# Fitting a helical minibinder to a bacterial DUF6841 protein

The target was a bacterial DUF6841 domain-containing protein: MSETAGQNPVSVEAEVVAWFFEEYFPQWVAAAQGDADPAFIHRFWGTPMHVSVSGTSFWCRTEADVSAFLAETHRPLRENDYHHTVVPDRKVTVYSPSGAAIEAIWSRRRANEFEIQRLAVHFETARLGDGWRVVGIQGHDTRRDTLAEAWADQAAERIDRPA

The starting design was an 85-residue minibinder: PPSVIDQMAAAVKEKLRAVLGDDEGRLRGYVRQLREKGLSLVFLVSAGTDPAHRRRFVRRIAELLDAGASSAEISREMYRLARDR

Backbone model:
């Protein structure tokens, strides 16, 4: 069955949500479980990709950097019998036909629902010539159920200035 | 340019310095041990979001390294401390 030239229009929001939550997310989960090749990540994370976690920033400039960063995120989950991720909150913001942010609370759990870690994460995404890519990741651990509360906690943080 | 692993290792060292002081040899030794034991550098970078929790986290990790604790012992303790803020 071929698709017709007059396919129903898909909004930018619907396109990026499907790409992220129906393609990227299940493959990330499978790779974190050890059930899929982590090389899938190169179809989803771009280079260069900026990463900011808990006030520290660094760059993935190469595919090797992307692979190493992904492996670093999977290792503590493997060590804690990671089984699945629950998503208590998510938000998509479209800025243009080629630019969107996807935000989520990730609750990463064992099979018995024990929560291994909870993160609030912002994914900056861009629609490039060969599809969507994540080009920025910002995140921190949280105890919150909502993105609004998690971001408000960070906005209220004090930064100690050097003497 | 440094790899992402080298960037994360440098960030871990600076978190240790902020709590433990400027003994460069001690700090480099801790980072080397953490890498040799295969501990997640991204998790170490992420942990300790407020100053008091960061101090407890760093000091406890340093104690375990000084005591020759296994990577499994250190991992369990750092995950526990990260959850128990």
């Amino acid at each position: 069955m071929s698709e017709t030239a007059g396919q129903n229009p898909v909004s930018v929001e619907a396109e990026v949500v499907a790409w992220f939550f129906e393609e990227y997310f299940p493959q990330w989960v499978a790779a974190a479980q050890g059930d899929a090749d982590p090389a899938f990540i190169h179809r989803f994370w771009g280079t260069p990709m900026h990463v900011s976690v808990s006030g520290t920033s660094f760059w993935c400039r190469t595919e090797a950097d992307v692979s190493a960063f992904l492996a670093e995120t999977h290792r503590p989950l493997r060590e804690n019998d990671y089984h699945h991720t629950v998503v208590p909150d998510r938000k998509v913001t479209v800025y243009s036909p080629s630019g969107a942010a996807i935000e989520a609370i990730w609750s990463r759990r064992r099979a018995n629902e024990f929560e291994i870690q909870r993160l609030a994460v912002h994914f900056e995404t861009a629609r490039l010539g060969d599809g969507w890519r994540v080009v920025g990741i910002q995140g921190h651990d949280t105890r919150r159920d909502t993105l609004a509360e998690a971001w408000a906690d960070q906005a209220a943080e004090r930064i100690d200035r050097p003497a | 340019p440094p790899s992402v692993i080298d960037q994360m290792a440098a960030a871990v060292k600076e978190k240790l310095r902020a709590v433990l002081g400027d003994d460069e040899g001690r700090l480099r030794g801790y980072v080397r041990q953490l890498r040799e034991k295969g501990l997640s550098l991204v998790f170490l970078v992420s942990a300790g979001t407020d100053p008091a929790h960061r101090r407890r986290f760093v000091r406890r990790i340093a104690e375990l390294l000084d005591a020759g604790a296994s990577s499994a012992e250190i991992s369990r303790e750092m995950y526990r401390l990260a959850r128990d803020r």

The binder's helix 1 lay against the target's Phe58 strand and neighbouring helix. Helix 3 met the target's Glu72, Thr73 and Pro76, while helix 5 and the tail reached from its Glu79 to Asp141. All structures and outcomes here were computed, not measured.

## 1. V4S, Y79W and R85E

The binder's Val4 rested on the target's Phe58, Cys60 and Asp65, Tyr79 lay against Pro76 and Asn80, and Arg85 paired with Asp141. With these mutations applied, predicted binding fell sharply. No reliable pose emerged, although a glutamate facing Asp141 would plausibly turn attraction into repulsion.

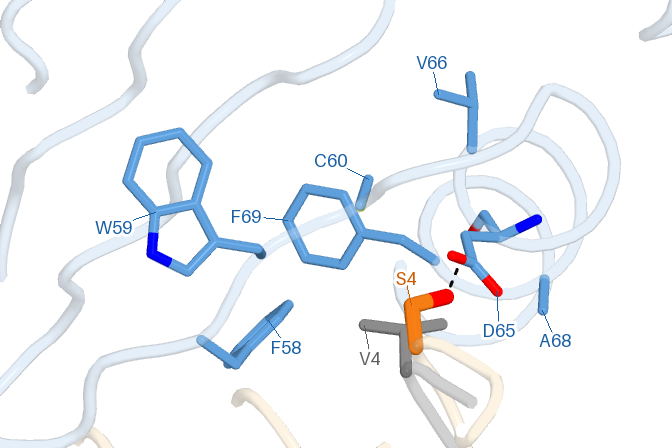
V4S, with the old side chain gray, the new one orange, and target residues including Phe58 and Asp65 blue. These views use one predicted model apiece and draw its polar contacts as dashes; only those that persist from model to model count as bonds in the text.

## 2. S46I and S75H

The binder's Ser46 grazed the target's Val53, Ser54 and Asp141, while Ser75 hydrogen-bonded to Glu79. Once both were replaced, the design became a far weaker predicted binder. It could not be placed reliably, so crowding by the larger side chains remained conjecture.

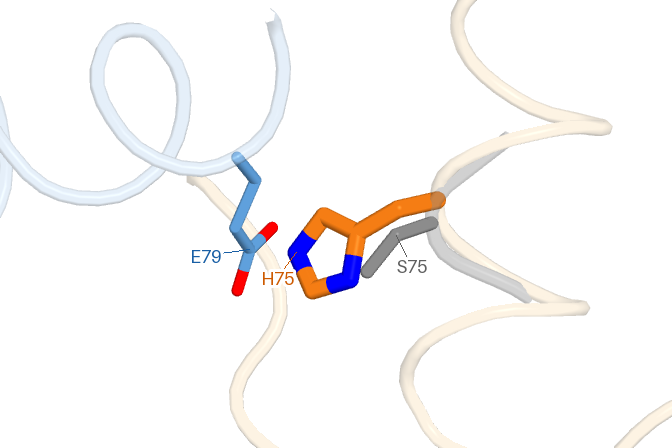
S75H, laid onto the earlier design's pose, beside the target's Glu79.

## 3. S3N and V42A

The binder's Ser3 brushed the target's Asp65, and Val42 sat against Glu72 and Thr73. This mutant was expected to bind more weakly than the current lead. Asn3 stayed peripheral, Ala42 lost Thr73, and the binder's Val45 left the target's Thr56. Lost packing may have outweighed the hydrogen bonds gained elsewhere.

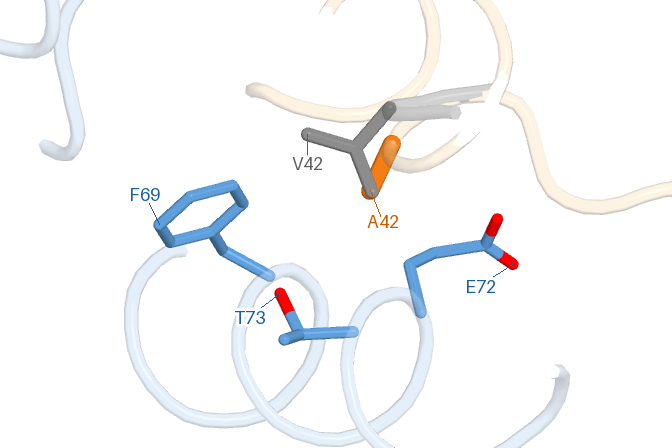
V42A with the target's Phe69, Glu72 and Thr73.

## 4. Q7I, M8I and V42M

The binder's Gln7 and Met8 covered the target's Phe58, with Gln7 also hydrogen-bonding to the Trp59 backbone; Val42 met Glu72 and Thr73. Modelling suggested that the mutations greatly loosened binding. No dependable pose showed why, though isoleucine cannot reproduce glutamine's side-chain hydrogen bond.

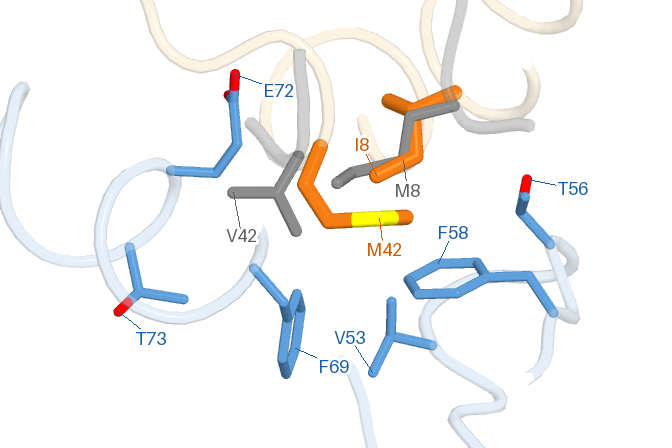
V42M and M8I near the target's Phe58, Phe69, Glu72 and Thr73.

## 5. V4I and R85K

The binder's Val4 touched the target's Phe58, Cys60 and Asp65, and Arg85 formed a salt bridge with Asp141. The model suggested little effect on recognition, and the starting design remained the current lead. Ile4 kept valine's partners, while Lys85 only skimmed Asp141. Extra packing elsewhere on Phe58 may have compensated.

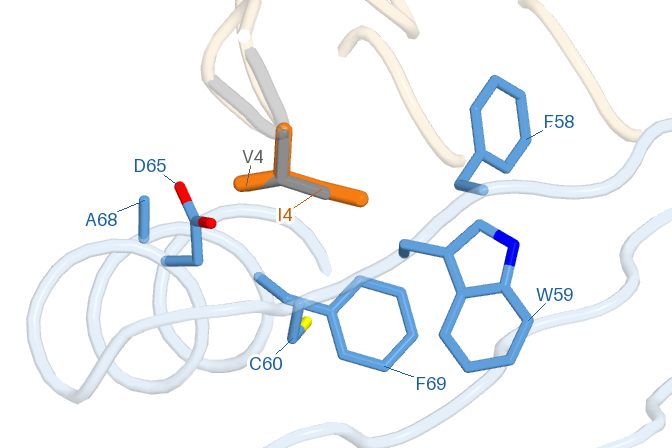
V4I beside the target's Phe58, Cys60 and Asp65.

## 6. V4A, M78Q and Y79F

The binder's Val4 lay by the target's Phe58 and Cys60, Met78 had no lasting partner, and Tyr79 hydrogen-bonded to Glu79 from beside Pro76 and Asn80. With these mutations, the complex was predicted to be far more stable, and the mutant became the current lead.

The pose shifted. Ala4 released Cys60, Gln78 stayed unengaged, and Phe79 added the target's Leu77, Ile116 and Gln117 to its packing partners. Removing the hydroxyl perhaps let the ring settle into this partly hydrophobic patch, although no mutation was tested alone.

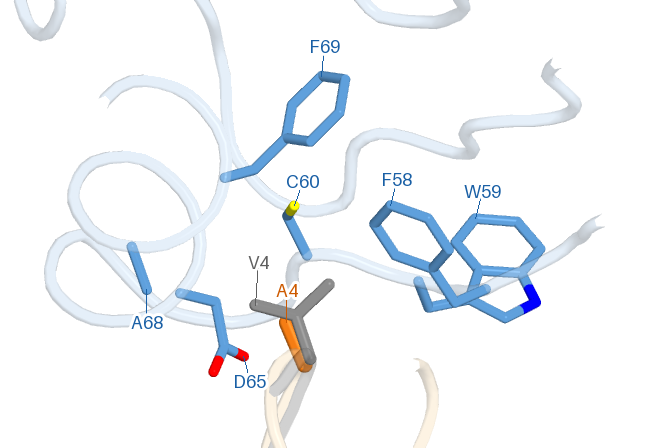
V4A with the target's Phe58, Cys60 and Asp65.

## 7. Q78F, F79M and R85Y

The binder's Gln78 was free of the target, Phe79 occupied its new patch, and Arg85 paired with the target's Asp141. When all three were changed, predicted binding dropped steeply. Phe78 found no partner, Met79 lost the target's Leu77, and Tyr85 offered only a backbone hydrogen bond to Arg143. Losing the flat ring and the salt bridge may both have mattered.

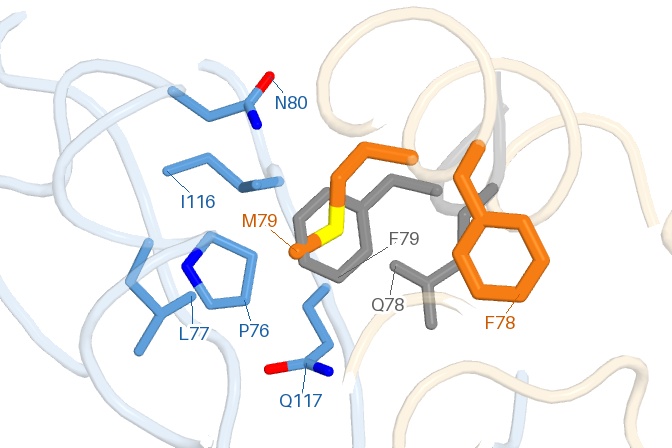
F79M and Q78F with the target's Pro76, Leu77 and Ile116.

## 8. A4Y, I5V and S75Y

The binder's Ala4 touched the target's Phe58 and Asp65, Ile5 met Ala68, and Ser75 hydrogen-bonded to Asn80. Once mutated, the design became a much weaker binder in the prediction. Tyr4 reached the target's Ala68 and Phe69, Val5 nearly lost Ala68, and Tyr75 exchanged the Asn80 bond for broader packing. The bulky rings may have gained contacts at the expense of overall fit.

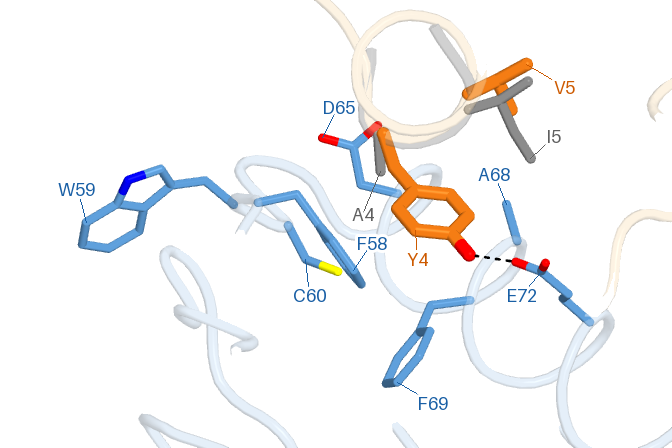
A4Y and I5V near the target's Phe58, Ala68 and Phe69.

## 9. K13L and S40L

The binder's Lys13 made no persistent contact, whereas Ser40 touched and hydrogen-bonded to the target's Glu72. The mutant was expected to bind more strongly than the current lead, and both mutations were carried forward. Leu13 remained off the interface, Leu40 kept only its backbone bond, and the binder's Thr49 settled against the target's Ser54. These contacts hardly explained the gain; leucine's preference for helices may have helped.

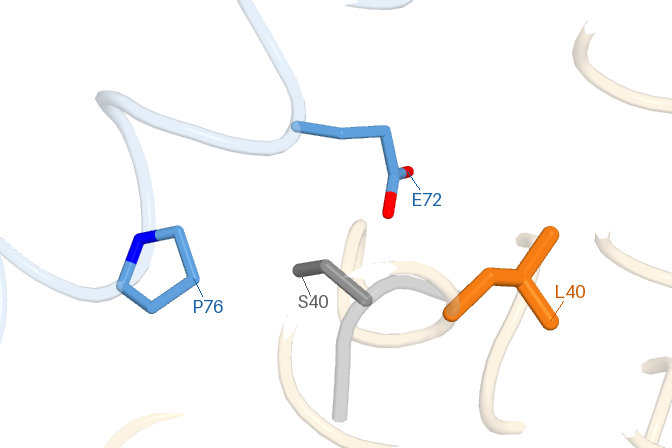
S40L beside the target's Glu72 and Pro76.

## 10. S3K and G48I

Both binder positions lay in loops, Ser3 just reaching the target's Asp65 and Gly48 its Ser54 and Asp141. The modelled complex suggested looser binding. Lys3 bonded to Asp65 through its backbone, Ile48 found no partner, and the binder lost packing on the target's Ser54 and Thr56. Replacing flexible glycine may have distorted its loop.

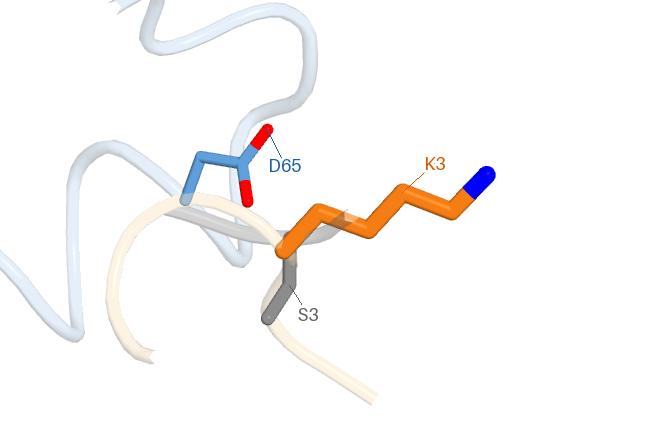
S3K and the target's Asp65.

## 11. A11W and V45N

The binder's Ala11 grazed the target's Thr56, and Val45 rested on Val53. The model suggested essentially unchanged recognition, and neither mutation was kept. Trp11 lay against Thr56 and bonded to the target's Ser57 backbone, while Asn45 traded Val53 for side-chain hydrogen bonds to Ser54 and Asp141. The new bonds perhaps only repaid the lost packing and the cost of shedding water.

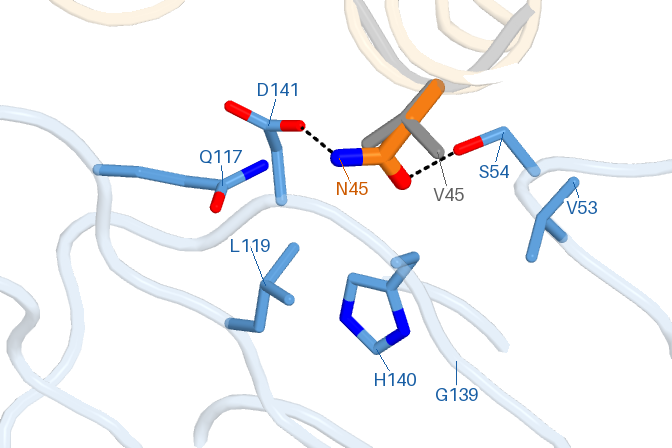
V45N among the target's Val53, Ser54 and Asp141.

## 12. A72I and R83E

The binder's Ala72 lightly touched the target's Glu79, and Arg83 lay along Phe114 and Arg143. With both mutations, the computed complex was about as stable as before, and the current lead stood. Ile72 pressed against Glu79, while Glu83 met the target's Glu115 and Ile116 and bonded to the Arg118 backbone. These contacts may have offset repulsion from Glu115.

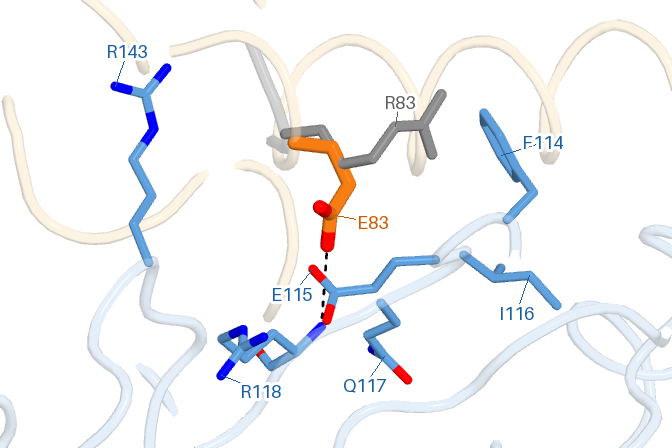
R83E near the target's Phe114, Glu115, Arg118 and Arg143.

## 13. L41M, V45Y and S71Y

The binder's Leu41 nestled against the target's Phe69, Glu72 and Thr73, Val45 met Val53, and Ser71 hydrogen-bonded to Glu79. When the mutations were applied, predicted binding went down. Met41 exchanged Thr73 for Val53 and Phe58, Tyr45 reached Leu119, and Tyr71 leaned on Arg75. The binder's Glu36 and Lys37 lost their backbone bonds to that target arginine, a possible cost of the added bulk.

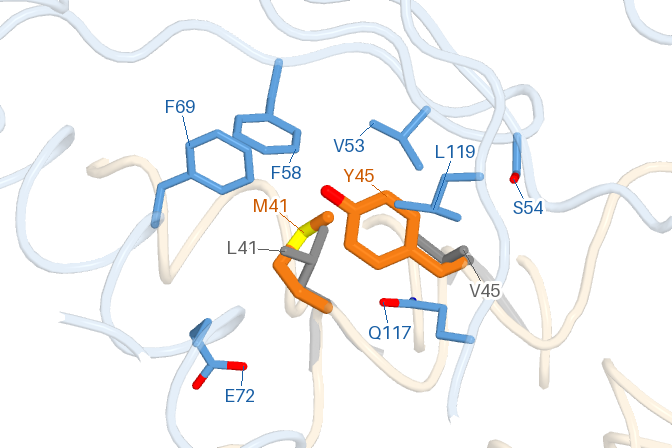
L41M and V45Y with the target's Val53, Phe58, Phe69 and Leu119.

## 14. T49K, R76T and R85K

The binder's Thr49 touched the target's Ser54 and hydrogen-bonded to Glu157, Arg76 brushed Asn80, and Arg85 paired with Asp141. Once mutated, the binder was predicted to be neither tighter nor weaker, and the mutant was set aside. Lys49 lost the Glu157 bond, Thr76 gained one to Asn80, and Lys85 preserved the salt bridge, apparently an even exchange.

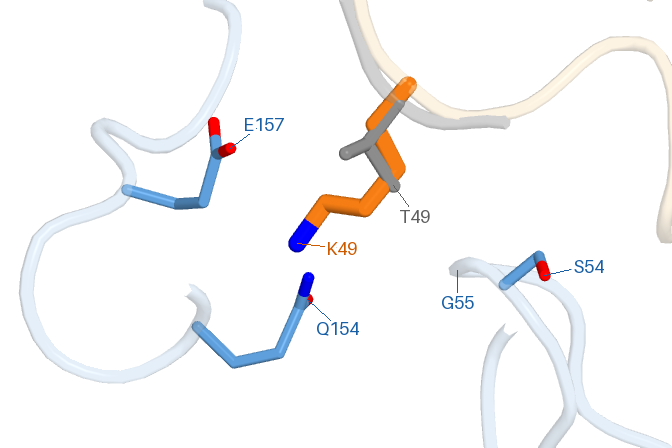
T49K beside the target's Ser54 and Glu157.

## 15. G38H, R54Y and A82W

The binder's Gly38 skimmed the target's helix around Arg75, Arg54 had no regular partner, and the Ala82 backbone bonded to Arg143. The mutant was expected to bind more weakly than the current lead. On the target, His38 met Arg75, Tyr54 reached Pro162, and Trp82 hydrogen-bonded to Asp141. However, the binder lost backbone bonds to Arg75 and Ser54, perhaps because the rings disturbed its seating.

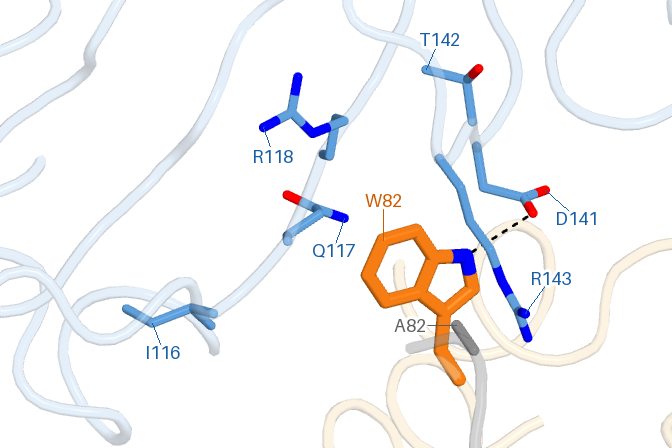
A82W near the target's Asp141 and Arg143.

## What the target wants from a binder

The best design was mutant 9, carrying V4A, K13L, S40L, M78Q and Y79F: PPSAIDQMAAAVLEKLRAVLGDDEGRLRGYVRQLREKGLLLVFLVSAGTDPAHRRRFVRRIAELLDAGASSAEISREQFRLARDR

Its interface was confidently modelled, and its predicted binding far exceeded that of the starting design.

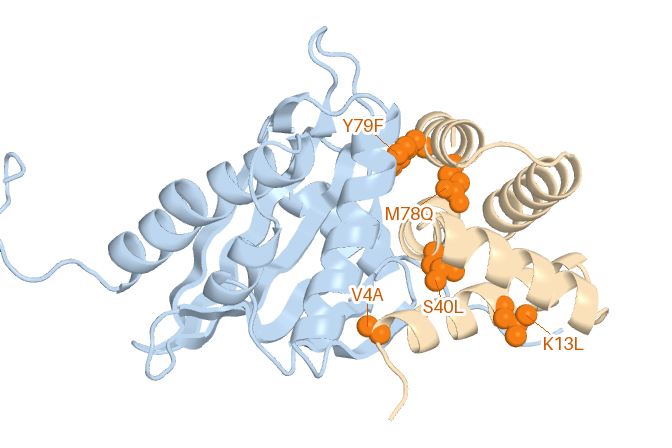
The final complex, with the target pale blue, the binder pale orange and the mutated side chains as orange spheres.

Because mutations came in groups, individual preferences remained inferences. On helix 1, the predictions favored a compact nonpolar residue at position 4, with Gln7 and Met8 covering the target's Phe58. On helix 3, they favored aliphatic Leu41 and Val42 against the target's helix, with leucine at 40; position 45 accepted valine or asparagine. On helix 5, they favored a small hydrogen-bonding serine at 75 and phenylalanine at 79, against the target's Pro76, Leu77 and Ile116. Arginine or lysine suited position 85, opposite the target's Asp141.

The predictions disfavored mutants with bulky rings at binder positions 4, 45 or 75, no positive charge at 85, or replacements for loop glycines 38 and 48. They generally favored preserving close fit and backbone hydrogen bonds over adding larger side chains.